Tuning a minibinder against bacteriohemerythrin

The target was bacteriohemerythrin from Hydrogenophaga, a member of a family of non-heme iron proteins.

Its sequence, possibly one domain of the full protein: MHPTHPHLPEGMRTGDERMDSTHDGFMDLMQTLRDTPPTERLPAYDALVRHTEAHFAQEEQWMAELGLPPQNCHAGQHANVLETLHEVGKRARQGDLGLIERMLDALDEWFALHVVAMDSALADALRAHAAAQSEAARARSSVLSTLP

The starting design, a 70-residue minibinder: MSLEEELRKIIEEKKGSSFEERGEAFLELFKSRGVDVEDPNILHFFRSQKIIAKKLGLPLPKSVKKLLSQ

This is the structural model for those sequences.
């Protein structure tokens, strides 16, 4: 096995270590798939799907913590991508193995846009939320210390 | 119901339907809610659909193609 050092392109770092680490894992699995002979890709493809499910679920949990903005389609895009991933897997098992390569090409281009447009905004919102929570906790502690 | 919850409902209700049919349903949902479909987040949603459709050789609805060509 070749060592892989998946580093997000400079413009794709969100600044959230947890999110960036998961994105590195996604890119690593994508590379593993490209390095796998097409007839042997199904197990690695299933691993990519499971990683993506966990990754999207984690981000959606963070969105829930933020109270989900009314016009945020981020989770909806996750759901549609996952449905497409599952459909590709089904067709690949039925013999259309070349579809996995096309899905990888789609994910390469999609992921770059998704991270820059949506994940970066989520990372910014998470930082702002954490700062607000710390400030509220300090204010609450100060009020409690002044009660008669 | 939030916009996100309605998008997921379309995916579940349209499971087994074509990629094109789901795309049309998404755009109809946004318009029915009075959402500005030229909002950057909405355009990004459909740009993602276009990327996937192109790479997988799947049709994209004419209404979505028109939206993205503006």
């Amino acid at each position: 096995m070749h060592p892989t050092h998946p580093h997000l392109p400079e413009g794709m770092r969100t600044g959230d270590e947890r999110m960036d680490s998961t994105h590195d894992g996604f890119m690593d699995l994508m590379q593993t798939l490209r390095d796998t002979p097409p007839t042997e890709r199904l197990p690695a493809y299933d691993a990519l799907v499971r990683h993506t499910e966990a990754h999207f679920a984690q981000e959606e949990q963070w969105m829930a913590e933020l109270g989900l903005p009314p016009q945020n389609c981020h989770a909806g895009q996750h759901a549609n991508v996952l449905e497409t991933l599952h459909e590709v897997g089904k067709r690949a098992r039925q013999g259309d193995l070349g579809l996995i390569e096309r899905m990888l090409d789609a994910l390469d281009e999609w992921f770059a846009l998704h991270v820059v447009a949506m994940d970066s905004a989520l990372a910014d919102a998470l930082r702002a939320h954490a700062a607000a929570q710390s400030e509220a906790a300090r204010a609450r502690s100060s009020v409690l210390s002044t009660l008669p | 119901m939030s916009l996100e919850e309605e998008l997921r409902k379309i995916i579940e209700e349209k499971k087994g339907s074509s990629f094109e049919e789901r795309g049309e349903a998404f755009l109809e949902l946004f318009k029915s809610r009075g959402v500005d479909v030229e909002d950057p987040n909405i355009l990004h949603f459909f740009r993602s659909q276009k990327i996937i459709a192109k790479k997988l050789g799947l049709p994209l609805p004419k209404s979505v193609k028109k939206l993205l060509s503006q």

The site lay on the target's helices. It included the small residues A75, G76 and A79, the polar Q77 and N80, the acidic E60, E83, E87 and E109, and hydrophobic patches around M103 and M118.

All structures and effects on binding described here were computed from models of the complex, and none was measured. Each variant was made from the best design so far, called the template, and compared with it.

1. The first mutation was R8Y, and of the two designs, the template was the better predicted binder. In the binder's first helix, R8 had formed a salt bridge with target E60 and rested against A79. The tyrosine variant could not be placed reliably on the target. A neutral aromatic ring cannot replace a charge pair, which may explain the setback.

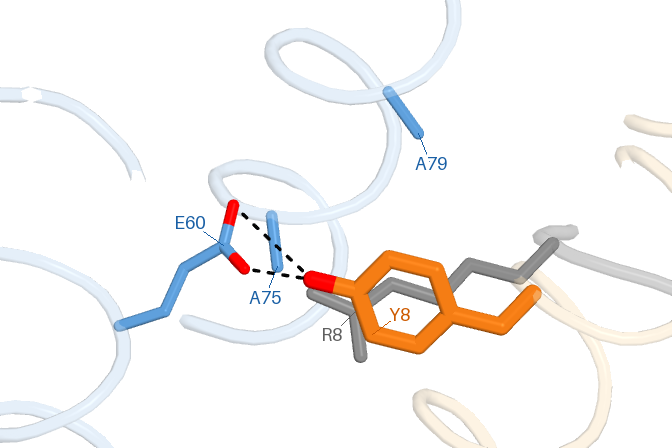
R8Y near target E60, A75 and A79, with the old side chain in gray, the new one in orange and target residues in blue. Here and below, any dashes link polar atoms that lie close in one sampled model; the text goes by what most predictions agree on, which may be fewer bonds.

2. For R8H+H44N, the interface was predicted to bind worse. Binder H8 only grazed target E60, without the salt bridge. In the binder's third helix, H44 had covered target L113, A117 and M118, whereas the smaller N44 reached just A117. A new contact between binder R22 and target E83 evidently did not compensate, and either mutation could have been responsible.

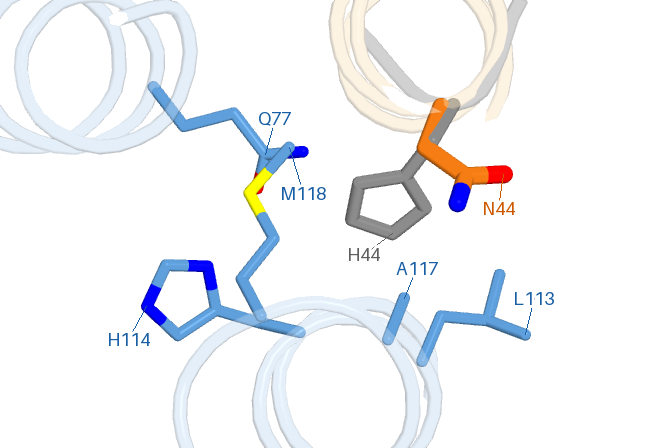
H44N with target Q77, L113, H114, A117 and M118.

3. With I52T, the modelled complex weakened greatly. I52, in the binder's third helix, had only brushed target V81, T84 and A106, and the variant had no dependable binding position. Such light contacts do not explain so large a loss. Perhaps isoleucine filled a sheltered space or supported the binder's fold in a way that the smaller, more polar threonine could not.

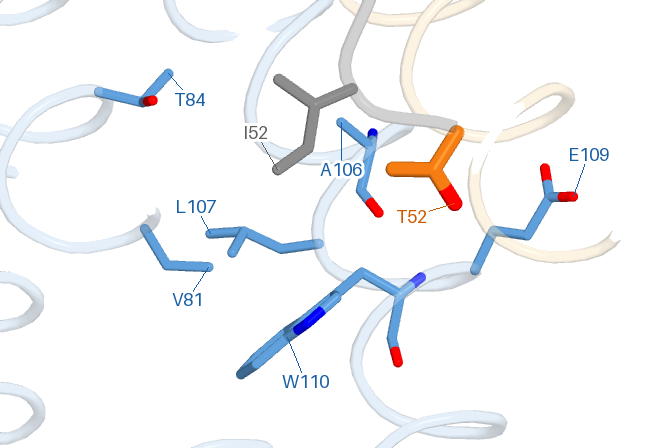
I52T laid onto the template's pose, near target V81, T84 and A106.

4. Between the template and L56W, the predictions favored the template by a wide margin. L56, further along the binder's third helix, had nestled among target V88, L99, R102 and M103. With tryptophan there, no convincing arrangement of the complex emerged. The mostly hydrophobic patch probably suited leucine's shape and had too little room for a rigid double ring.

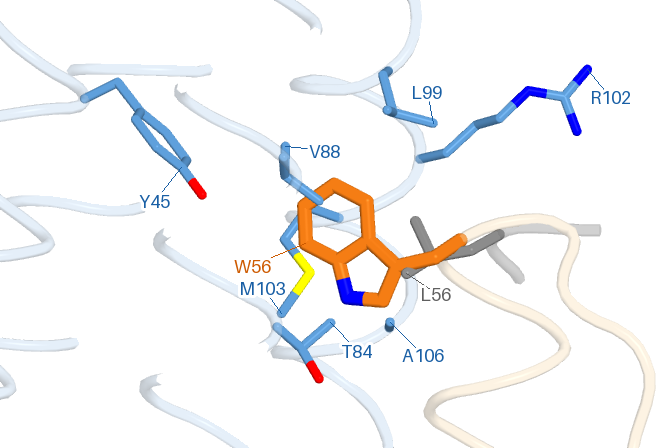
L56W laid onto the template's pose, among target V88, L99, R102 and M103.

5. The Q49N interface was predicted to bind better. In the binder's third helix, Q49 had made only glancing contact with target N80, whereas N49 formed a hydrogen bond to it. Asparagine carries the same amide on a chain one carbon shorter, which seems to have put the group at a more suitable distance. This variant became the template.

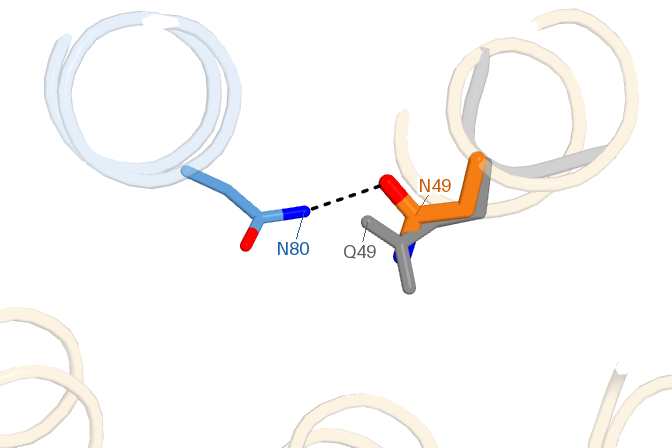
Q49N beside target N80.

6. Owing to I51V+L56I, the predicted complex became much weaker. Binder I51 had leaned on target E109 and W110, while L56 occupied the patch around target M103. The variant's placement was too uncertain to assign new contacts. Both mutations preserved hydrophobic character, but valine is shorter and isoleucine branches closer to the backbone than leucine, so either could have spoiled a close fit.

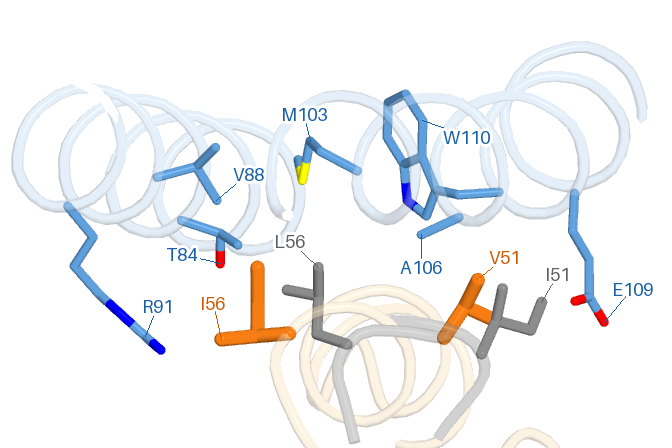
I51V and L56I with target V88, M103, A106, E109 and W110.

7. Set against F45T, the template was by far the better predicted binder. F45, in the binder's third helix, had lain against target G76 and Q77, but T45 merely skimmed C73, Q77 and M118. Contacts changed elsewhere too, including loss of the salt bridge from binder K15 to target E83. Glycine leaves a hollow on a helix surface, and threonine was probably too small to fill it.

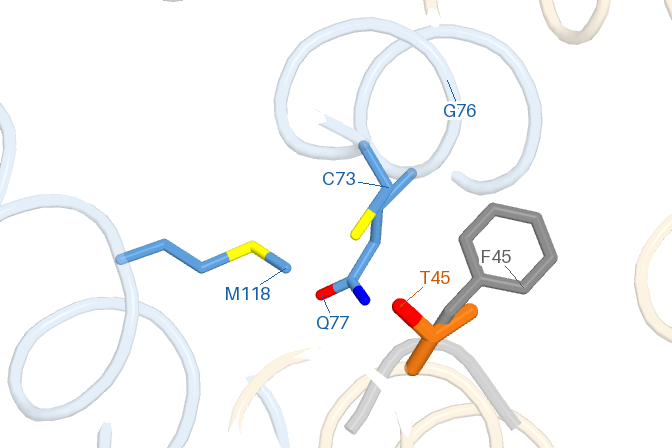
F45T with target C73, G76, Q77 and M118.

8. For K15H+F45I, computed binding was far worse. In the loop after the binder's first helix, H15 gave up lysine's salt bridge to target E83 and found no lasting partner. Binder I45 touched target C73 and G76 instead of G76 and Q77. The whole binder shifted, making some new contacts but breaking the bridge from its R8 to target E60. The two mutations' effects could not be separated.

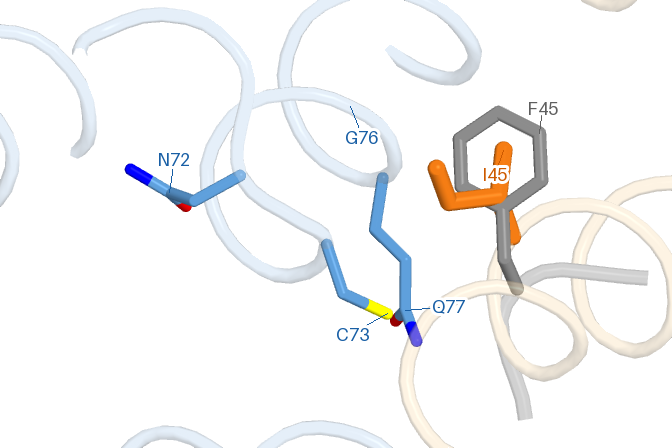
F45I with target N72, C73, G76 and Q77.

9. R22N+F45Y sharply weakened the modelled complex. From the binder's second helix, R22 had hydrogen-bonded to target N80 and paired with E87, while binder F45 covered target G76 and Q77. The variant gave no trustworthy binding geometry. Asparagine lacks arginine's reach and charge, and tyrosine adds a hydroxyl that may have been hard to bury, so both were plausible causes.

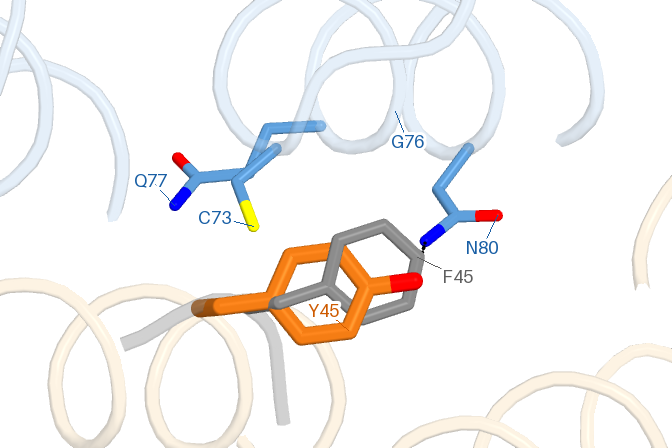
F45Y with target C73, G76, Q77 and N80.

10. Of the template and I10V, the better predicted binder was the variant. Neither isoleucine nor valine at this position in the binder's first helix made persistent contact with the target, so the contacts do not explain the gain. A subtle change in how the helix sat is one possibility. I10V was carried forward alongside Q49N.

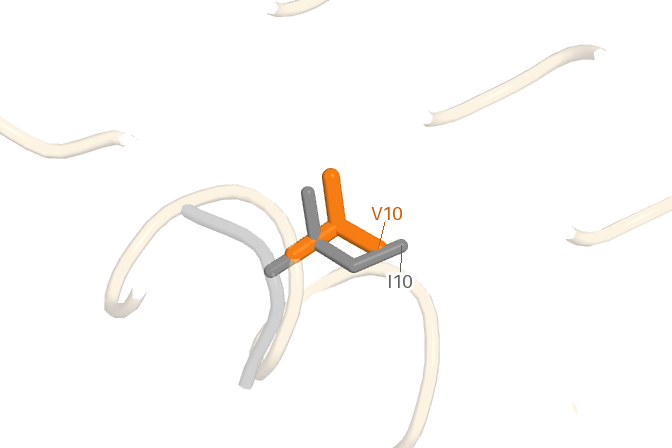
I10V, with no target residue close enough to be drawn.

11. With H44E, the interface was expected to bind worse. Binder H44 had rested on target L113, A117 and M118, while E44 made only faint contact with Q77 and A117. A charged carboxylate is costly to press against a nonpolar surface. Like asparagine earlier, glutamate covered less of this patch, suggesting that histidine's flat ring was useful.

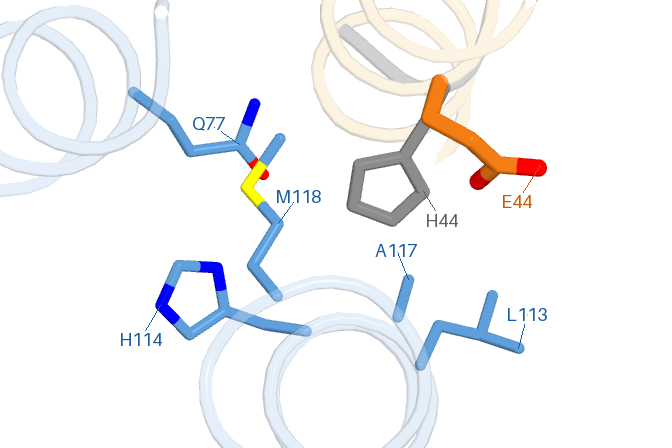
H44E with target Q77, L113, H114, A117 and M118.

12. R8A+L56K left the predicted complex far weaker. Alanine removed the charge that had paired with target E60. Lysine put a charge where binder L56 had fitted among target V88, L99, R102 and M103, with a backbone hydrogen bond to R102. The variant could not be positioned with confidence, and either chemical mismatch might have contributed.

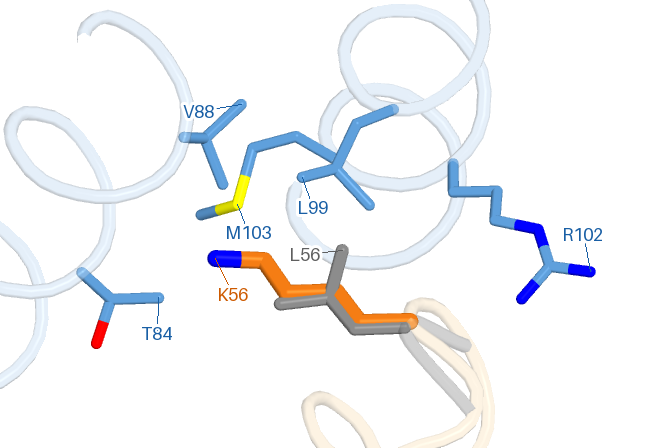
L56K laid onto the template's pose, among target V88, L99, R102 and M103.

13. Compared with E4H, the template was predicted to be the better binder. E4, early in the binder's first helix, had touched target N72 and A75, and H4 kept only A75. A backbone hydrogen bond between binder L3 and target P70 also disappeared, as did binder R8's contact with target A79. E4 had sat near the like-charged target E60 in the starting design, but any relief from removing that charge was apparently outweighed by a looser fit of the helix.

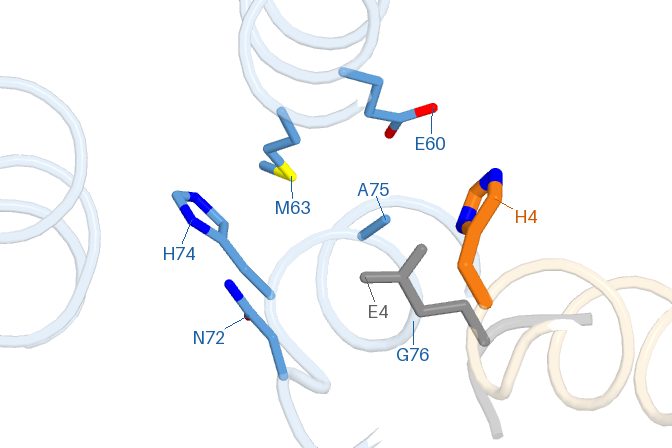
E4H with target E60, N72, A75 and G76.

14. For K9R+V35M, the modelled interface bound better. Position 9, in the binder's first helix, had no regular target contact before or after. Binder V35, in a loop, had grazed target Q71, while M35 held no consistent contact. The contacts therefore leave the gain unexplained, and neither mutation can be credited alone. Both joined the template.

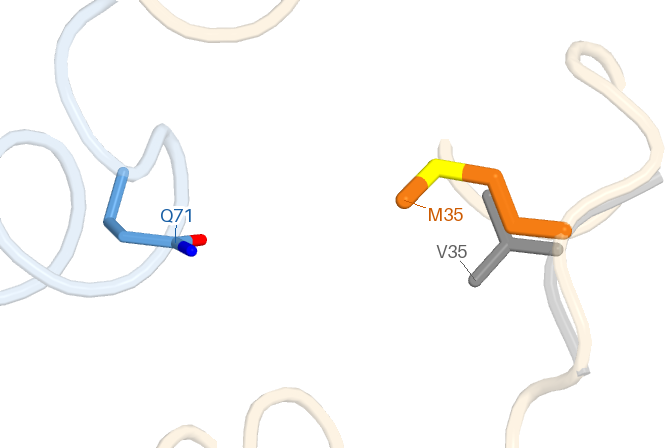
V35M near target Q71.

15. Owing to R22K, the complex was predicted to weaken greatly. Binder R22 had hydrogen-bonded to target N80 and T84 while forming a salt bridge with E87. K22 paired with target E83 instead, and binder K15 lost its own bridge to that residue. Positive charge alone seems to have been insufficient: arginine's broad guanidinium group can engage several partners across a span that lysine's amine cannot cover.

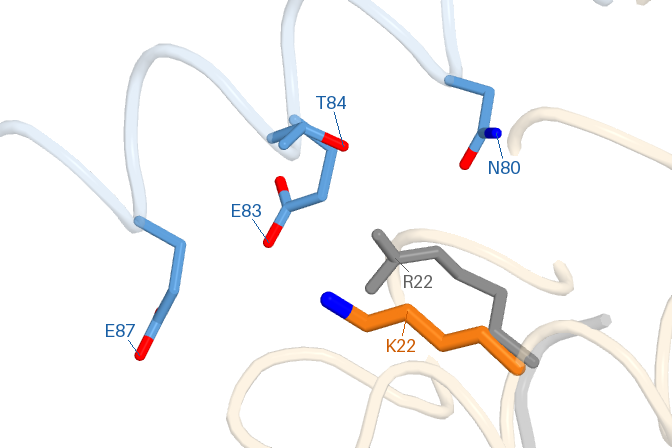
R22K with target N80, E83, T84 and E87.

16. Between R22Y+K55G and the template, the template was much the better predicted binder. The variant, whose placement was unreliable, lacked both the arginine that linked target N80, T84 and E87 and the third-helix lysine that had lain along target D105 and A106 and paired with E109. Glycine may also have loosened that helix, although the share due to each mutation is unknown.

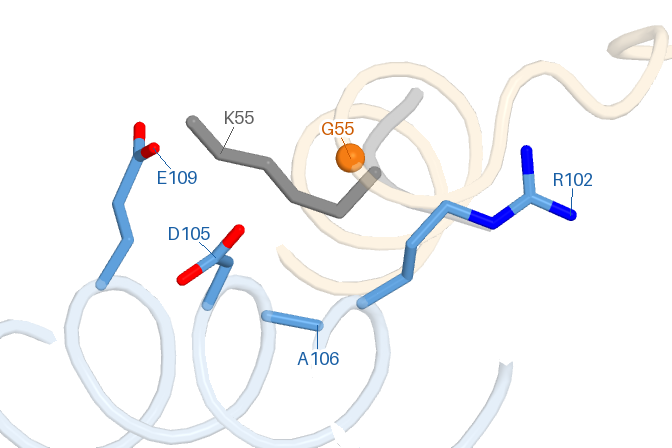
K55G laid onto the template's pose, near target R102, D105, A106 and E109.

17. For R8K, the interface was predicted to bind about as well as before. Binder K8 kept the salt bridge to target E60, though not arginine's contact with A79. Together with the neutral replacements tried earlier, this suggests that charge was the main requirement here. With no clear gain, the template retained R8.

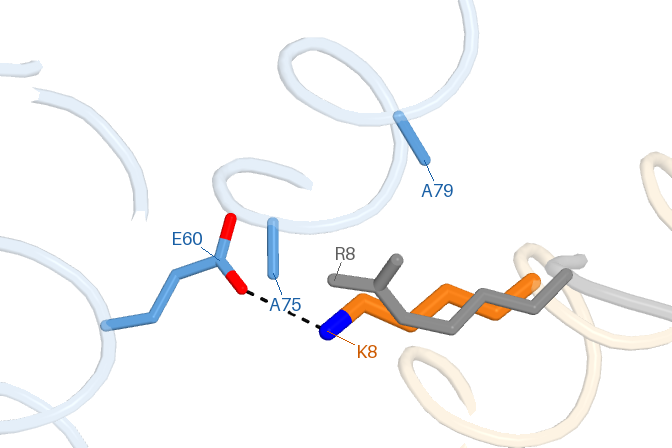
R8K with target E60, A75 and A79.

The best design overall carried K9R+I10V+V35M+Q49N. It was predicted to bind far better than the starting design, and its interface was modelled with confidence.

Its sequence: MSLEEELRRVIEEKKGSSFEERGEAFLELFKSRGMDVEDPNILHFFRSNKIIAKKLGLPLPKSVKKLLSQ

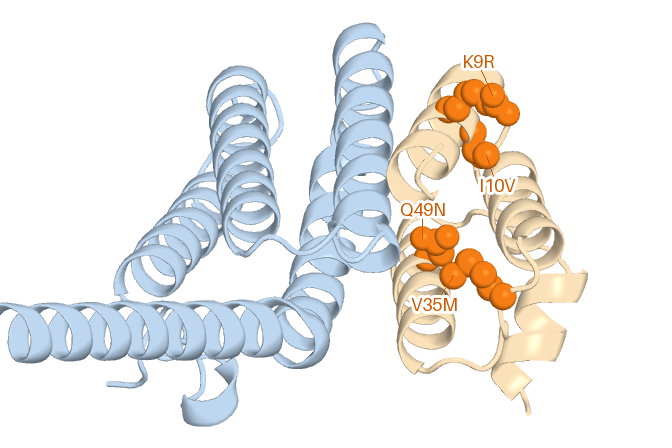
The final complex, with the target in pale blue, the binder in pale orange and side chains that differ from the start as orange spheres.

For this target, the predictions favored a binder that met acidic residues with positive charges: R8 opposite target E60, K15 opposite E83, R22 opposite E87 and K55 opposite E109. Lysine served about equally at binder position 8, but position 22 favored arginine, which also bonded to target N80 and T84. The evidence for K15 and K55 was less direct, since neither was mutated alone. Short polar side chains suited the middle of the site, with binder N49 bonding to target N80 and the unvaried S48 to Q77.

The predictions also favored closely fitted side chains along the binder's third helix: H44 over target L113, A117 and M118, F45 over G76 and Q77, I52 near V81, and L56 in the patch around M103. Binder I51 lay against target W110, though it was never varied alone. The changes to avoid were removing the charge at position 8, replacing R22, swapping E4 for histidine, exchanging the rings at 44 and 45 for non-aromatic polar groups, making position 52 polar, or adding bulk at 56. Positions 9, 10 and 35, with little or no target contact, offered room for predicted gains while the main interface stayed in place.